Engineer: The target is a DUF4214 domain-containing protein from Acidisoma silvae, possibly just one domain of it.

Target sequence: MNFNAAQKLVGALYGNILHRDADQDGFNYNVHGLTNNLVSVKEIMYEFFTSEEFFKKFVVNQTPNELSRNLLACFFGASDVVSADLLRVRDNMIKAGLPGVVTALMEDPRFFDRHGSHGVPRYEEKVQILIGA

Starting minibinder: GLQETIEQVKENVNFEAMIGMLPFADLDFVRSQAEANGLSEEEYKELAKVFLEYKKEVMDSKEYKENMKKLAKYKR

The predicted pose of the binder on its target:
Amino acid sequence: MNFNAAQKLVGALYGNILHRDADQDGFNYNVHGLTNNLVSVKEIMYEFFTSEEFFKKFVVNQTPNELSRNLLACFFGASDVVSADLLRVRDNMIKAGLPGVVTALMEDPRFFDRHGSHGVPRYEEKVQILIGA
Amino acid sequence: GLQETIEQVKENVNFEAMIGMLPFADLDFVRSQAEANGLSEEEYKELAKVFLEYKKEVMDSKEYKENMKKLAKYKR
Repeated sequence: MNFNAAQKLVGALYGNILHRDADQDGFNYNVHGLTNNLVSVKEIMYEFFTSEEFFKKFVVNQTPNELSRNLLACFFGASDVVSADLLRVRDNMIKAGLPGVVTALMEDPRFFDRHGSHGVPRYEEKVQILIGA
Repeated sequence: GLQETIEQVKENVNFEAMIGMLPFADLDFVRSQAEANGLSEEEYKELAKVFLEYKKEVMDSKEYKENMKKLAKYKR
């Protein structure tokens, strides 16, 4: 990955997932990993969504339903979520945990269609999902 | 009350274990729950004991250990 693309992506990882600016050490570490092919985009997003910081900020005190809705809205957009998605994510959370859910959402074609190969989804809490019949 | 708070903490431990994030759960969470429920310092100490014991029980389980093996897929 070229240097300018890596800088933009790392900035978005901190801003969109952790809701803060990157510290200098974290920024340099992750830019180095991307520019030297030491980590893939999916691997670094997985690391951010499964981090202690993400857990303490956004996961602690969440119900399974709240977390599932927020992740689906994050990865696919609230208007593109159906009721089967909620059931599938809850089942996957039981079988494979948050890491497994994050992995499956990144591998779903809807994620690539929405974000491309280098887009970083923005995590928000209390997302309302309109699930139509 | 203390018994209701114990149940809430155990439910959270089970959820955090299910999602693979239980190692990050600590006594800051327990203190927050005690404060939210108006528990005394003595009641907090009992809640903290229950949390630590239950967390250990869950983390020692075969089911939890098998789930955690699946988490290595994307580690650097």

Analyst: Every structure and binding effect discussed here is computed, not measured.

Engineer: What does M18G do, in the binder's first helix?

Analyst: It is predicted to be strongly deleterious, so the starting design remains the current lead. Methionine rests against the target's I94. Glycine removes that side chain and tends to loosen helices, and either could explain why the variant has no reliably placed complex.

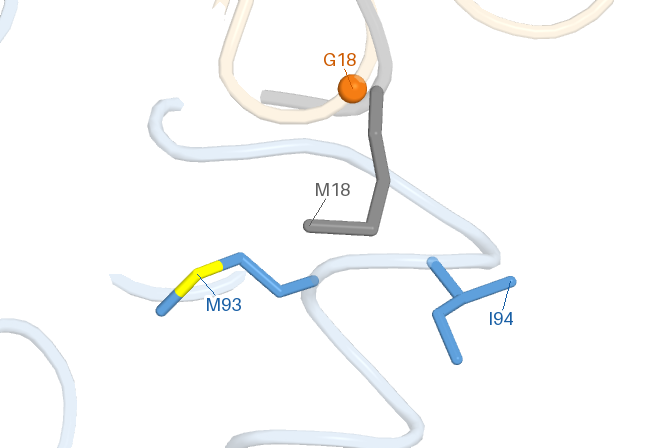
M18G is overlaid on the earlier pose near target M93 and I94, with the old side chain gray, the new residue orange and the target blue. Here and below, any dashes link polar atoms that lie close in one sampled model; the text follows the consensus of the predictions, so the two can differ.

Engineer: And E16F, in the same helix?

Analyst: It ranks far better and becomes the current lead. Glutamate touches target F55, while phenylalanine reaches V60 too. A nonpolar ring probably suits this greasy patch better than a charge. The pose also shifts, bringing binder Y74 against target A96 and P99 and costing binder K73 its salt bridge to E107.

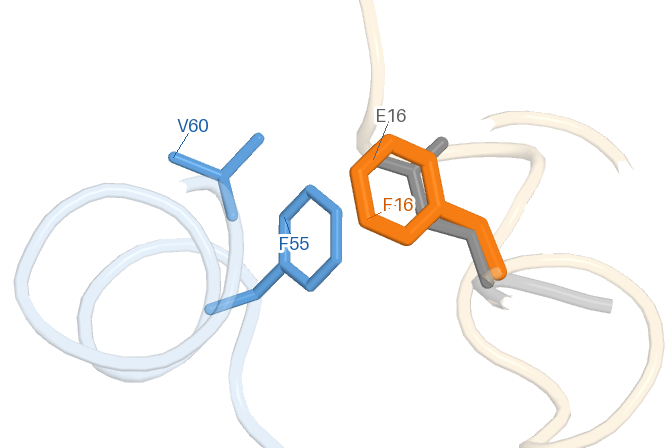
E16F is shown with target F55 and V60.

Engineer: What about I19T/D28N?

Analyst: The pair is expected to hurt and is dropped. Threonine keeps isoleucine's contact with target M93 and its backbone hydrogen bond to L98, while position 28, in the second helix, makes no lasting contact either way. A polar group beside M93 may be unwelcome, but the changes aren't separated.

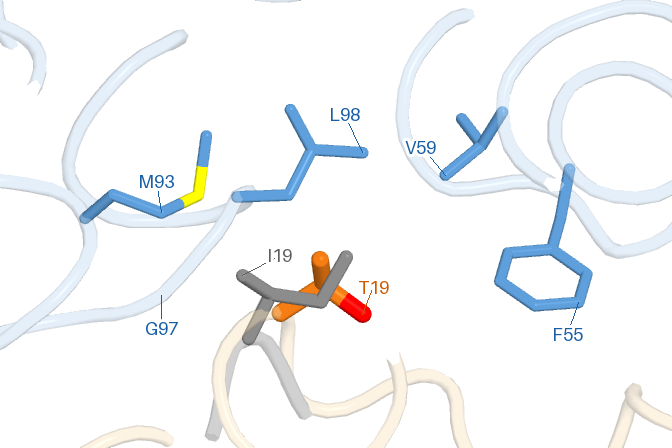
I19T is shown with target M93, G97 and L98.

Engineer: How does V9L fare?

Analyst: It is predicted to be neutral, and the current lead stays. Neither residue at this first-helix position consistently touches the target, so the extra carbon probably has little to offer.

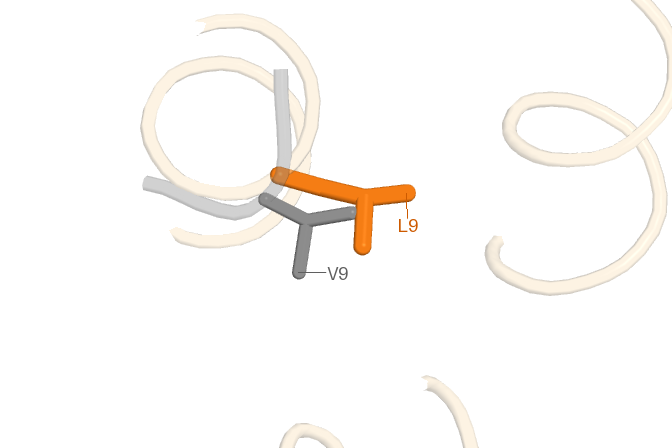
V9L is shown, with no target residue close enough to draw.

Engineer: And L71V, in the fourth helix?

Analyst: That ranks about the same and isn't kept. Leucine lies against target A96 and G97, whereas valine meets P99. Swapping one small nonpolar contact for another appears to be an even trade.

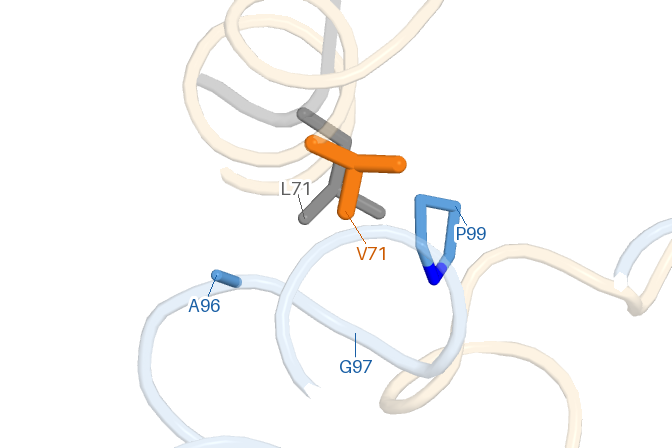
L71V is shown with target A96, G97 and P99.

Engineer: The next step combines F16Y/F24L/Y74F.

Analyst: The predicted effect is strongly negative, so none is kept. Y16 retains target F55 and V60 and adds a hydrogen bond to the V60 backbone. In the binder's loop, L24 keeps target E52 and F55 but loses S51, and in the fourth helix F74 loses T103. Reduced coverage may outweigh the new bond, though no single change can be blamed.

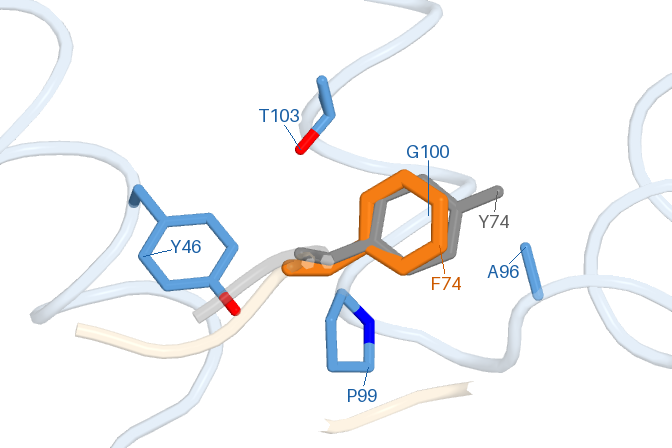
Y74F is shown with target Y46, A96, P99, G100 and T103.

Engineer: What happens with A25V/Y74M?

Analyst: It ranks far worse and is set aside. Loop position 25 touches target F55 either way. Y74 spans target A96, P99, G100 and T103 and has a backbone hydrogen bond with Y46, but methionine holds only A96. Losing the broad ring is the likelier cause, although valine may contribute.

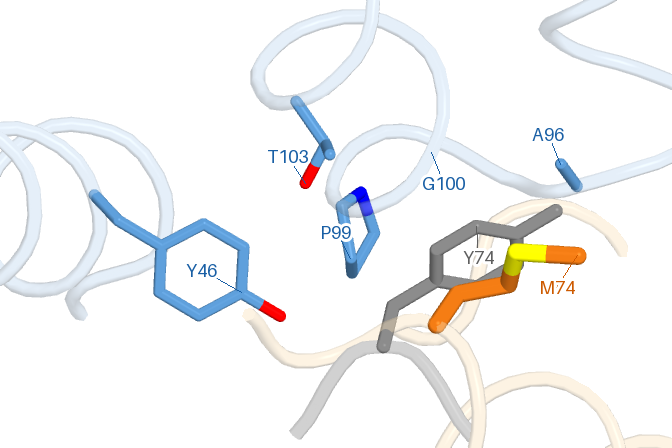
Y74M is shown with target Y46, A96, P99, G100 and T103.

Engineer: And F16L on its own?

Analyst: This variant is predicted to bind much more weakly, so F16 stays. Leucine touches target F55 but misses V60, as glutamate does. That suggests being nonpolar isn't enough here, and the side chain also needs the ring's reach.

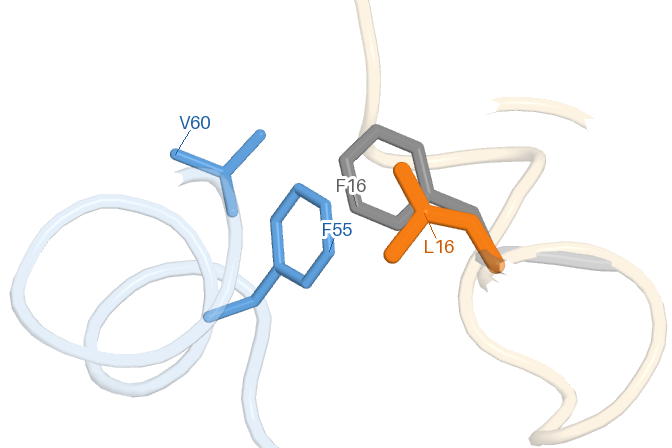
F16L is shown with target F55 and V60.

Engineer: What about F15L/F16Y/D26R?

Analyst: Together they are expected to hurt badly, and the current lead stands. L15, in the first helix, keeps phenylalanine's contact with target P64, and Y16 again bonds to the V60 backbone. Loop residue D26 pairs with target K56 but sits near the like-charged E52, and arginine simply reverses attraction and repulsion. These contacts don't explain so large a loss. Tyrosine at 16 appears in both this step and an earlier poor one, but never alone.

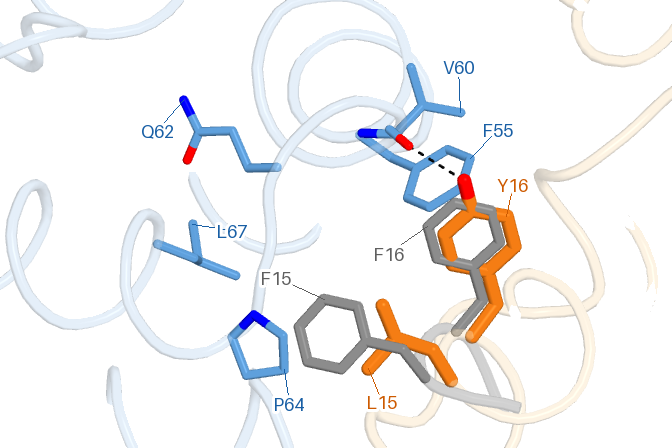
F16Y and F15L are shown with target F55, V60 and P64.

Engineer: How about Q8K/F29W?

Analyst: The predicted effect is neutral, so neither is adopted. Position 8, in the first helix, stays clear of the target. In the second helix, tryptophan keeps phenylalanine's contact with target V60 and adds a hydrogen bond to N61. An exposed bond may gain little because water already satisfies those groups.

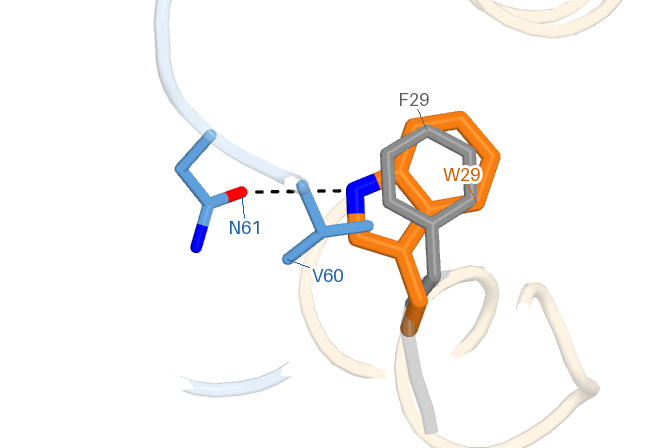
F29W is shown with target V60 and N61.

Engineer: Next comes M18L/M21Y/F24L.

Analyst: That combination ranks far worse and is discarded. L18 still meets target I94. In the loop, Y21 keeps methionine's contacts with target T50, F55, L98 and P99, adding a hydrogen bond to the T50 backbone. However, L24 again loses S51, and binder A25 leaves F55. The loop may sit less snugly, though the cause isn't isolated.

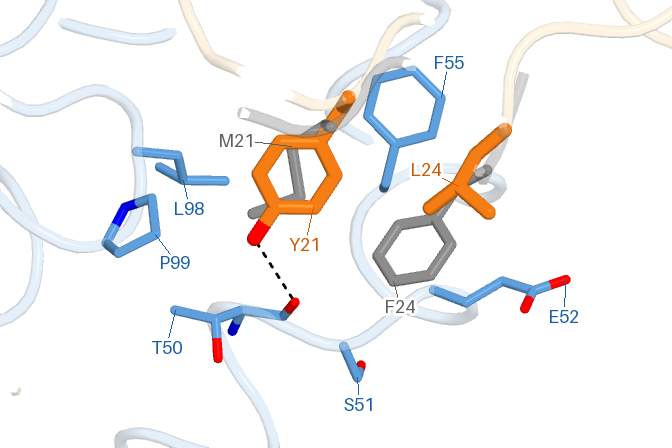
M21Y and F24L are shown with target T50, S51, E52, F55, L98 and P99.

Engineer: And F15H/I19V?

Analyst: It is predicted to be deleterious and isn't carried forward. Histidine stays against target P64 and gains a hydrogen bond to the Q62 backbone, while valine preserves the M93 contact and the backbone bond to L98. Both offer less nonpolar surface, which may be the cost. Binder K70 also loses its bond to the target's K95 backbone.

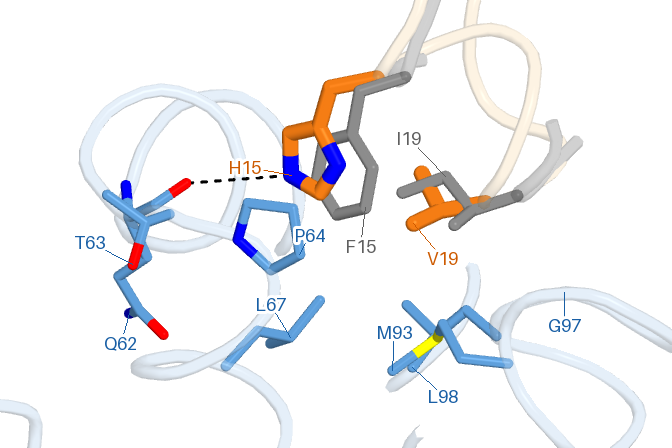
I19V and F15H are shown with target Q62, P64, M93 and L98.

Engineer: What does N12R/F24Y do?

Analyst: It is predicted to bind more tightly and becomes the current lead. N12, in the first helix, has no lasting contact, but arginine reaches the backbone of target V59, V60 and Q62. Its long side chain donates hydrogen bonds, which suits exposed carbonyls where a helix ends. Y24 keeps phenylalanine's contacts with target S51, E52 and F55. Arginine looks the likelier source of the gain, though it isn't tested alone.

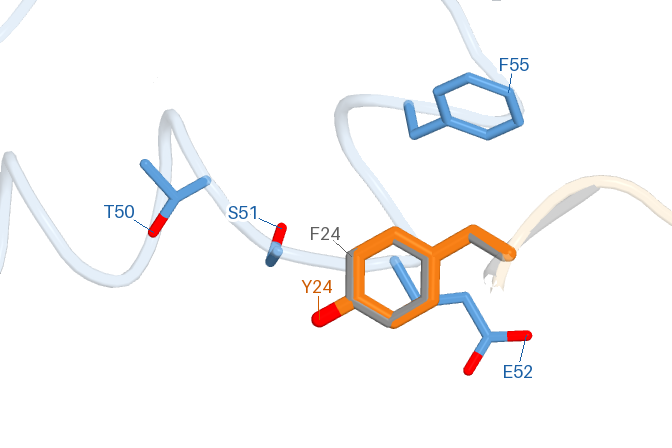
F24Y is shown with target T50, S51, E52 and F55.

Engineer: And T5V/P23R/N67W?

Analyst: These are expected to help, and all join the current lead. Positions 5 and 23, in the first helix and the loop, stay off the target. In the fourth helix, tryptophan lies against target K95 and A96, where asparagine has no regular partner. Its broad ring may usefully extend the interface, but the credit belongs to the set. Meanwhile binder M18 gains target M93, and Y74 trades its backbone bond with Y46 for a packing contact.

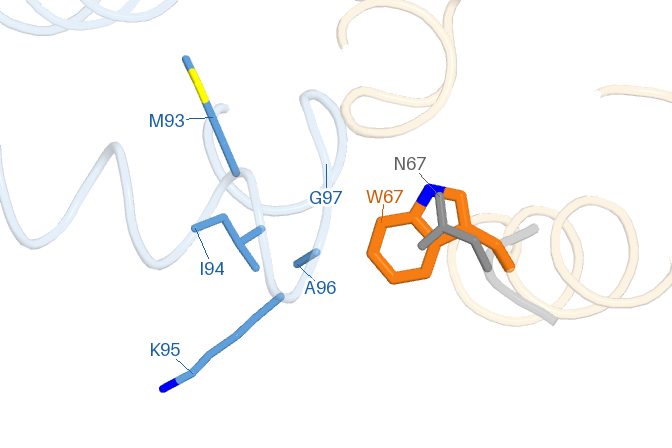
N67W is shown with target I94, K95 and A96.

Engineer: What about R12E/M18F?

Analyst: The predicted effect is sharply negative, so the current lead is unchanged. No dependable pose emerges, which limits any explanation. Glutamate cannot donate arginine's hydrogen bonds to the target's V60 and Q62 backbone, and a rigid ring may not fit where methionine meets M93 and I94. Either could be responsible.

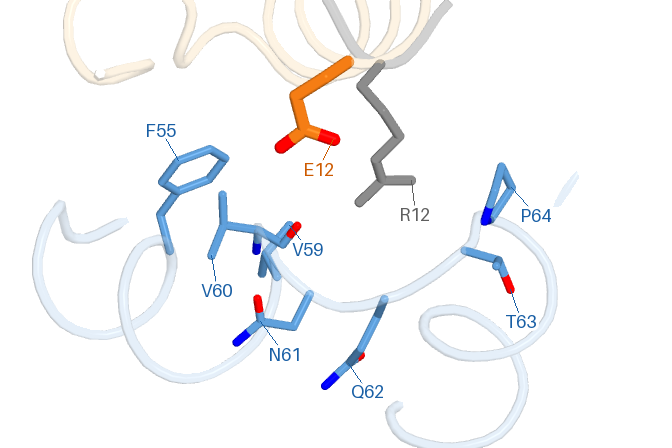
R12E is overlaid on the earlier pose near target V59, V60 and Q62.

Engineer: And M18L/M21I?

Analyst: It ranks worse, and both methionines stay. L18 keeps target I94 but loses M93, while I21 keeps F55 but loses T50 and L98. Shorter, branched side chains seem unable to match methionine's flexible reach, though their separate costs are unknown.

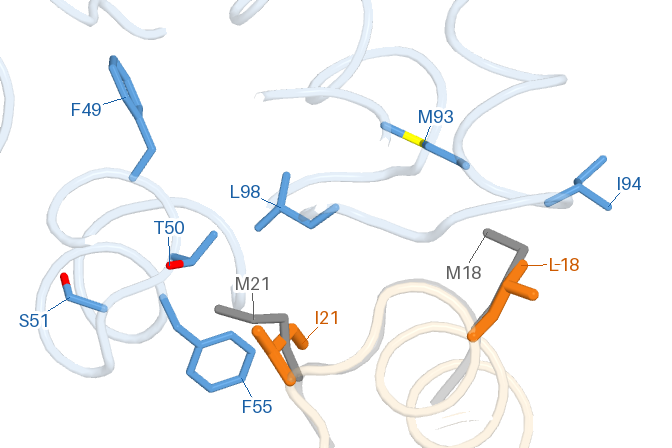
M21I and M18L are shown with target T50, F55, M93, I94 and L98.

Engineer: Which design comes out best overall?

Analyst: The one carrying T5V/N12R/E16F/P23R/F24Y/N67W. It ranks far better than the start, and its predicted interface is confident.

Final sequence: GLQEVIEQVKERVNFFAMIGMLRYADLDFVRSQAEANGLSEEEYKELAKVFLEYKKEVMDSKEYKEWMKKLAKYKR

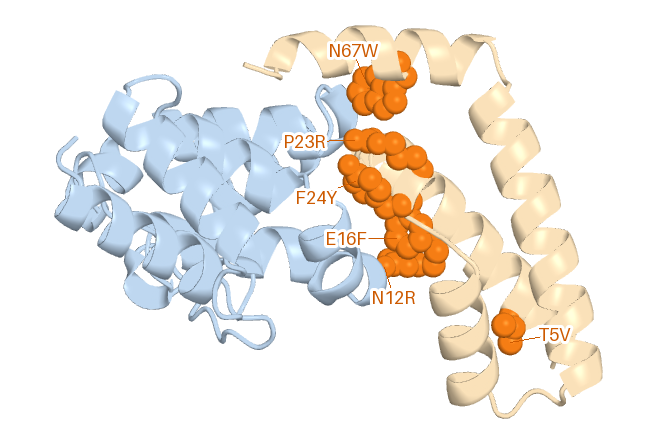
The final complex is shown with the target pale blue, the binder pale orange and the side chains that differ from the start as orange spheres.

Engineer: So what does this target want from a binder?

Analyst: The predictions favor broad nonpolar coverage. The clearest evidence is for phenylalanine at binder position 16, spanning target F55 and V60, and for keeping M18, which lies against M93 and I94.

Grouped changes give softer support to the rest. They favor flexible M21 across target T50, F55 and L98, with nonpolar F15 at P64 and I19 at M93. They also favor an aromatic ring at 24 along target S51, E52 and F55, tyrosine at 74 over the P99 region, and tryptophan at 67 beside K95 and A96. Arginine at 12 supplies hydrogen bonds to the target backbone at V60 and Q62.

Positions 9, 29 and 71 tolerate the similar residues tried. The predictions argue against glycine at 18, leucine or glutamate at 16, and combinations that shrink the main nonpolar contacts, even when they add a hydrogen bond.